Designing a minibinder against a Helicobacter DUF2190 family protein

The target is a DUF2190 family protein from Helicobacter: MFQDEVRATQALGVAGEPSKAIHSYYNTFAGLASDDNVKFGGFVFSSTDANAKEFEAVGANGGNILGICIKDRAFYGNGVSAAVPKGMPITICNAGNVYIETEKVAKRGQSVEVDTTTGEVTFADAAGANASGWYVVVGNATAAKGVIEISTAKL

The starting binder is: SSKPMSEEEIRAFAEEFAKNNLGLSKKDLMFAAYDAFRAAGNDSPDQAAAFIKLAIDFRDEFRKQQ

A model of the two together, with the target as the first chain:
């Protein structure tokens, strides 16, 4: 039974109205920080070491882009450094919406570009050779250091 | 603070850890192994990585035997 007909929610929605849930989804998997360049909110890459296990991840001098190292465990705490020590297990997000910090201007809809050698993130109006598969959802107004939201869902 | 272990000690620790945690997913095993390695008083990055790799290998080996 409905709670109250006068207060009935918009259960069916309005045709053509976007839903944030369509653009918010998460896929995560475990990795092992295998260099000193991994950080929370940073991109991580497959290891190019010939002896590397498939779960090894690096923050620079990498192969394929794996995703973003995220904080999904309570044990990290809010005051924990952004740096991830080598040998630490990490959670890698390759689908979803994530906040990252940048000192560059990022505008809604831009492609997030990542240099796998340096780990440097840049933003471009069209996906280029270094496209990560992530896009800016909520950008920043200035080049000052700040947090933006990015997503694997193209706007 | 750091307490280095021999290669033999790391392997033995990893084998016993994996044996006692066969039911964990790979992700949960990695995080639990990291915590156990640090609780044993060793915070060497290279040894922590070696321990976790060995624990995963032993866990996978033991699961094949079941």

All structures and binding outcomes here are computed, not measured.

Round 1 makes the swap A48S in the binder's third helix, where alanine only grazes target G87. A48S is predicted to give a better binder than the start, and it is kept. Serine hydrogen bonds to the backbone of target G87. Glycine leaves its backbone accessible, which probably suits a small hydroxyl group.

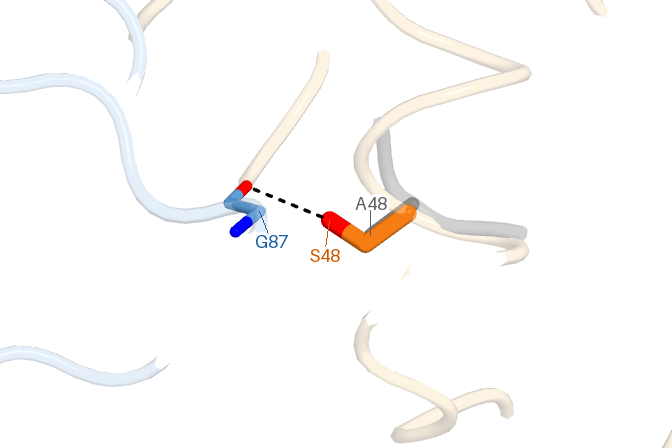
A48S beside target G87, with the old side chain gray, the new one orange and the target blue. Each close-up shows one of several predicted models, with close polar atoms joined by dashes; the text follows the consensus of the predictions, so the two can differ.

Round 2 tries K27E+M30N+K53L. Binder K27 forms a salt bridge with target D72, binder M30 lies against target G31, L32, F55 and P89, and binder K53 pairs with target E56. With these swaps, the predicted grip is far worse than that of the best design so far. Binder E27 pairs with target R73 and binder N30 hydrogen bonds to the target G31 backbone, but N30 loses target L32, and the bridges to target D72, E56 and E54 disappear. The new polar contacts apparently cannot repay those losses.

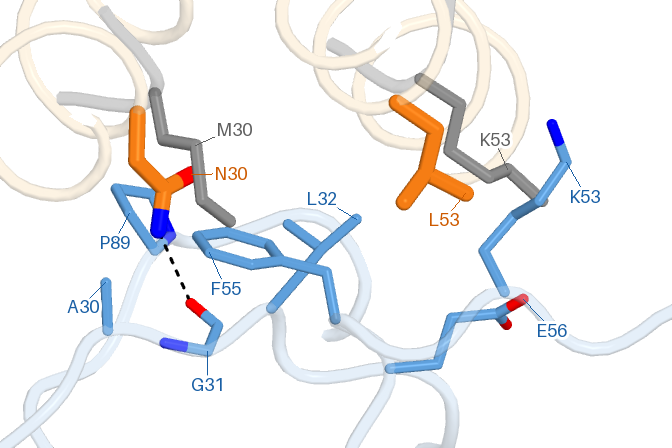
M30N and K53L among target G31, L32, F55, E56 and P89.

Round 3 tests K27H in the second helix, where lysine touches target A30 as well as D72. Once the swap is made, the binder is expected to hold more loosely. Histidine keeps the A30 contact but loses the salt bridge, probably because it is shorter and mostly uncharged.

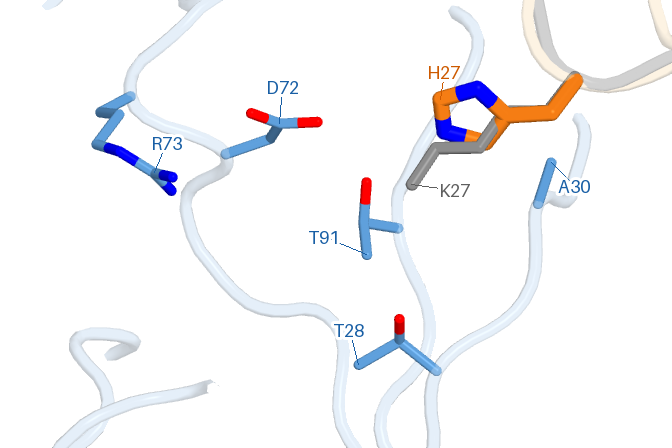
K27H near target A30, D72 and R73.

Round 4 combines K27I+F31V+Y34L. Besides the lysine, this replaces binder F31, which contacts target R73, F75, P89 and I90, and binder Y34, which contacts target F75, G87, M88 and P89. The modelled grip loosens greatly. Binder I27 makes no salt bridge, V31 retains only target F75 and P89, and binder L34 only F75. Binder S48 also loses its hydrogen bond. The smaller side chains likely cover this surface poorly, though no swap is isolated.

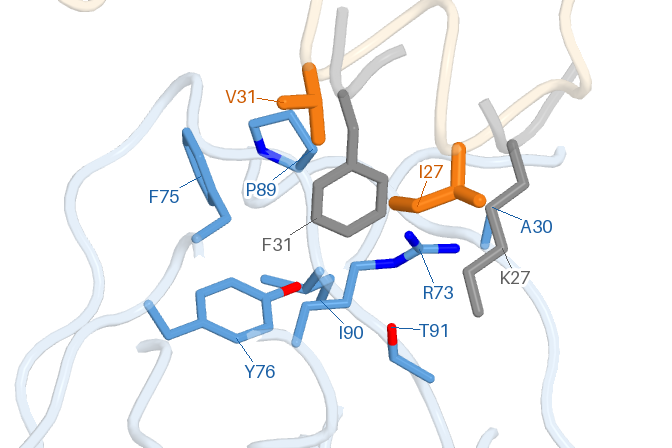
K27I and F31V with target A30, R73, F75, P89 and I90.

Round 5 alters the binder by K27R+M30V+F31W+I56M. The old residues supply the bridge to target D72 and much of the packing around target F55 and P89. The predicted grip is thereby much weakened. No reliable bound arrangement emerges, so contacts cannot show which swap is responsible.

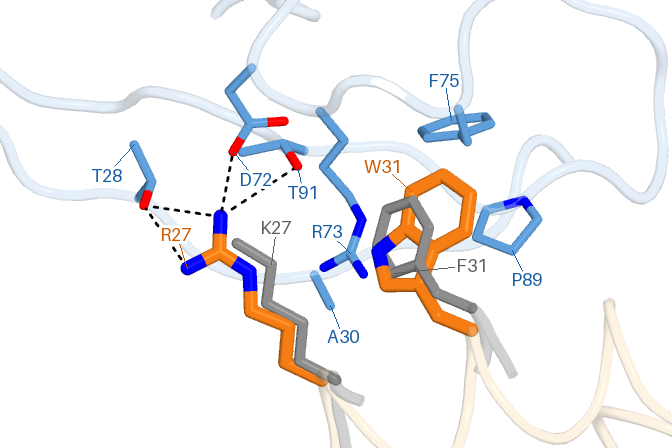
F31W and K27R near target D72, R73, F75 and P89.

Round 6 makes E16D in the first helix, at a position without lasting target contact. Relative to the best design so far, predicted affinity stays about level, and E16 remains. Aspartate keeps the charge and likewise makes no stable contact, which probably explains the result.

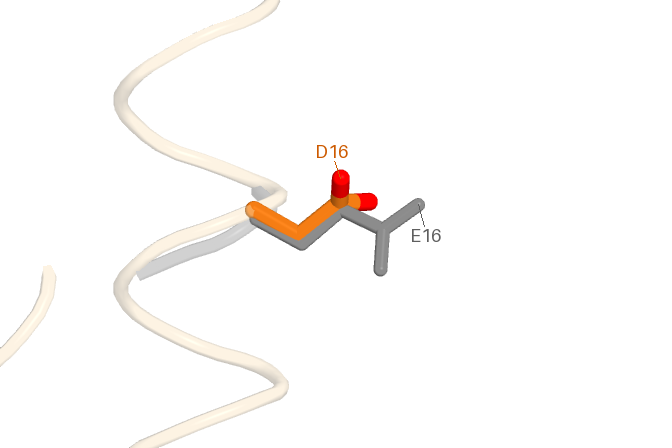
E16D, with no target residue close enough to draw.

Round 7 tries K26A+Y34S+I52V+K53Y. The two binder lysines pair with target E54 and E56, binder Y34 covers target G87 through P89, and binder I52 meets target L32. The set is predicted to leave a far poorer binder. Its placement is uncertain, but removing charge pairs and nonpolar bulk together is a plausible cause.

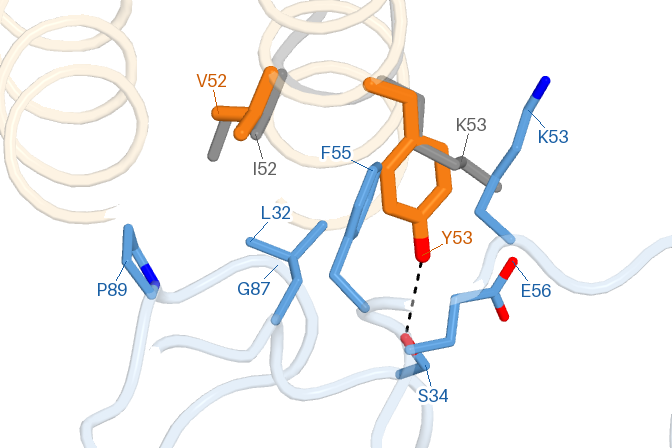
K53Y and I52V near target L32, F55, E56 and P89.

Round 8 tests K26H, replacing the partner of target E54. With histidine, the binder is expected to grip about the same, and the swap is not kept. The ring rests against target F55, perhaps compensating for the salt bridge, or perhaps that bridge contributes little.

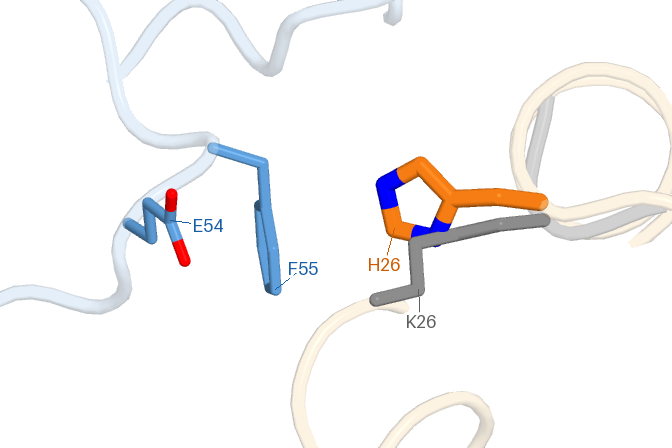
K26H beside target E54 and F55.

Round 9 makes M30Y, where methionine fits among target G31, L32, F55 and P89. With tyrosine in place, the binder is predicted to hold far more loosely. The variant cannot be placed with confidence. A rigid, bulky ring may not fit the space that flexible methionine occupies.

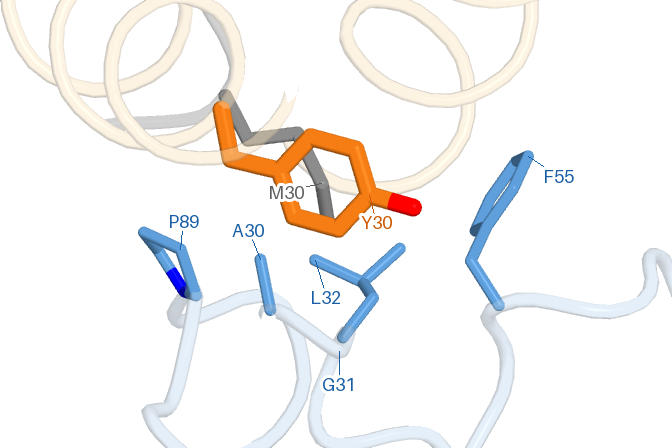
M30Y among target A30, G31, L32, F55 and P89.

Round 10 combines M5L+I10L+I56Q. Binder M5 and I10 have no persistent target contacts, while I56, in the third helix, touches target F55. The computed grip tightens, and all three swaps carry forward. Glutamine still touches F55 and neither leucine engages the target, so the contacts do not explain the gain.

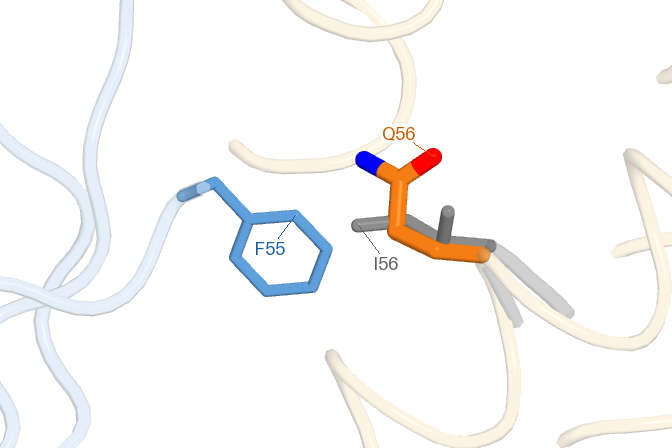
I56Q beside target F55.

Round 11 alters the binder by K26Q. In the best design so far, this lysine has no stable target partner. The predicted grip stays much as it was, and lysine remains. Glutamine only brushes target F55, probably too lightly to matter.

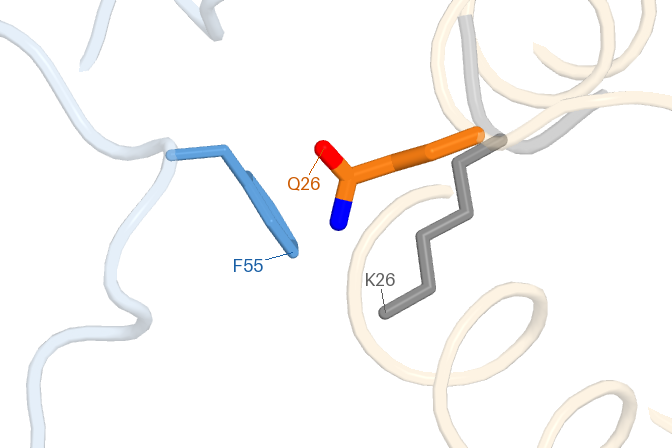
K26Q beside target F55.

Round 12 tests D57Y in the third helix, where aspartate forms a salt bridge with target K53. The swap sharply lowers predicted affinity. No dependable bound structure results. Loss of the charge pair, the bulk of tyrosine or both could be responsible.

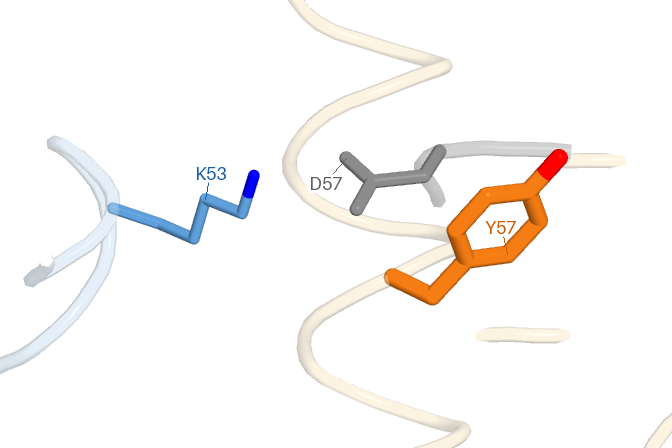
D57Y near target K53, with the variant laid onto the earlier design's pose.

Round 13 makes Q56V, where glutamine lies against target F55. This is predicted to give a better binder, and it is kept. Valine also contacts F55, while binder M30 loses its contact with target P89. A compact nonpolar side chain probably suits the phenyl ring better than an amide does.

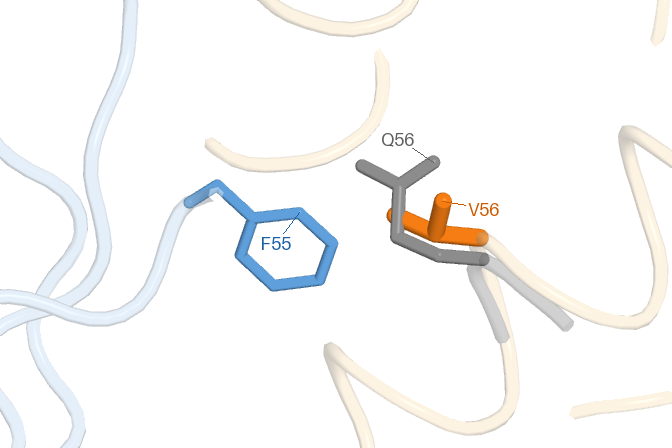
Q56V beside target F55.

Round 14 tries P4L+A50E+K64A, at one loop position and two third-helix positions that lack lasting target contacts. With these swaps, the modelled grip is about the same, and none is kept. The new residues also stay out of the interface, consistent with that outcome.

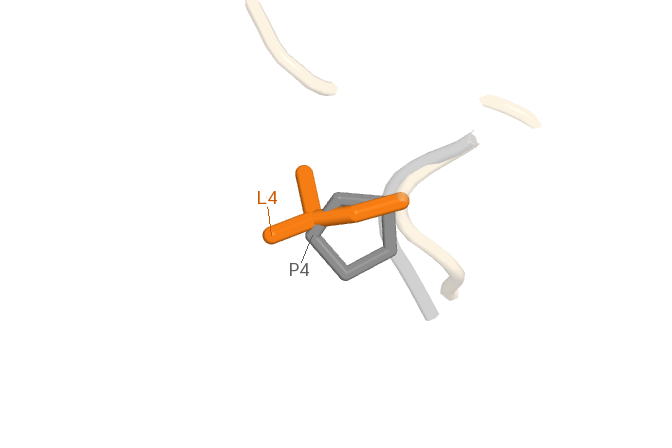
P4L, with no target residue close enough to draw.

Round 15 returns to K26Q, with the lysine now paired with target E54 again. Once swapped, the binder is expected to hold about as tightly as the best design so far, which stays unchanged. Glutamine gives up the bridge and leans on target F55, apparently an even trade.

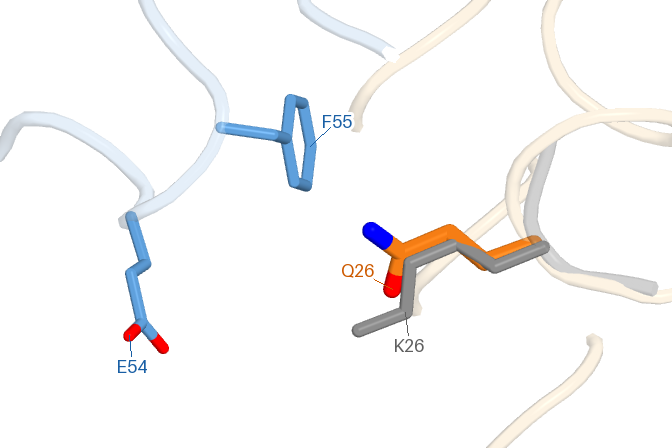
K26Q near target E54 and F55.

Round 16 combines K19R+L22I+K26Q+A49V. Binder K19 and L22 have no stable target contacts, K26 pairs with target E54, and binder A49 skims target L32 and G87. The predicted grip tightens, and all four swaps are kept. Binder Q26 meets target F55 and binder V49 meets target K86, while the other two remain unengaged. Nearby, binder M30 gains target A30 and P89, binder I52 gains P89, and binder M30 and K53 lose target L32. Since K26Q alone changes little, repacking around V49 is a plausible cause, but that swap is never tested alone.

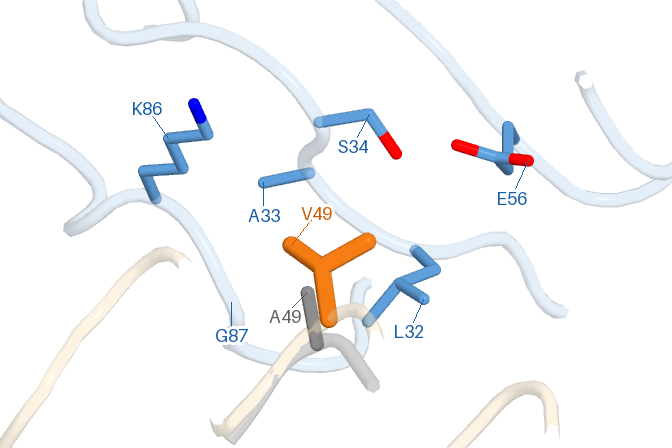
A49V near target L32, K86 and G87.

Round 17 tests S48E, replacing the serine bonded to the target G87 backbone. Against the best design so far, predicted affinity falls, so serine stays. Glutamate still touches G87 but loses the hydrogen bond, and binder F31 and I52 lose target I90 and P89, respectively. Together with round 1, this suggests that the site prefers a small hydrogen bond donor.

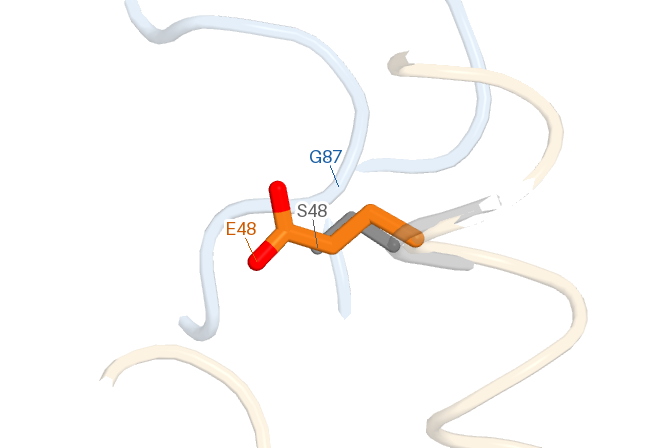
S48E beside target G87.

The best design overall comes from round 16 and is predicted to bind far better than the start, with a confidently modelled interface. It carries M5L+I10L+K19R+L22I+K26Q+A48S+A49V+I56V: SSKPLSEEELRAFAEEFARNNIGLSQKDLMFAAYDAFRAAGNDSPDQSVAFIKLAVDFRDEFRKQQ

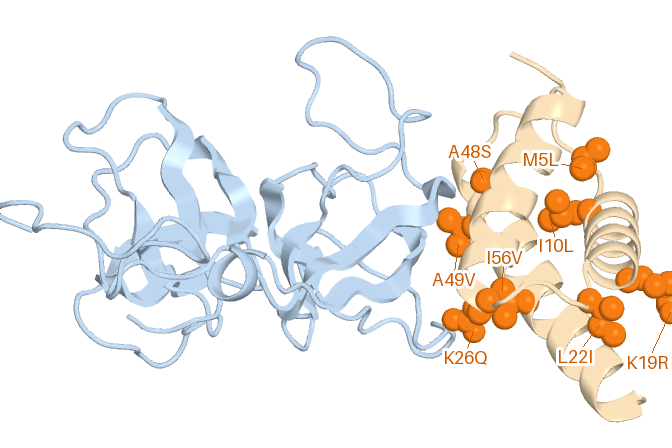
The final complex, with the target pale blue, the binder pale orange and side chains that differ from the start as orange spheres.

The predictions favor a binder whose second and third helices cover the target's nonpolar surface around L32, F55 and P89. On the binder, that means flexible methionine at 30 and compact valine at 56. It probably also means keeping aromatic F31 and Y34 and aliphatic V49 and I52, although these positions change only in combinations. Serine at binder position 48 adds a favored hydrogen bond to the target G87 backbone.

Around this patch, the predictions favor complementary charges: binder D57 with target K53, binder K53 with target E56, and the untested binder D46 with target K86. Lysine is preferred to histidine at binder position 27, although its bridge to target D72 is absent from the final model, while binder position 26 accepts lysine, histidine or glutamine. The changes to avoid in the binder are tyrosine at 30 or 57, glutamate at 48, and sets of swaps that strip away packing and salt bridges together.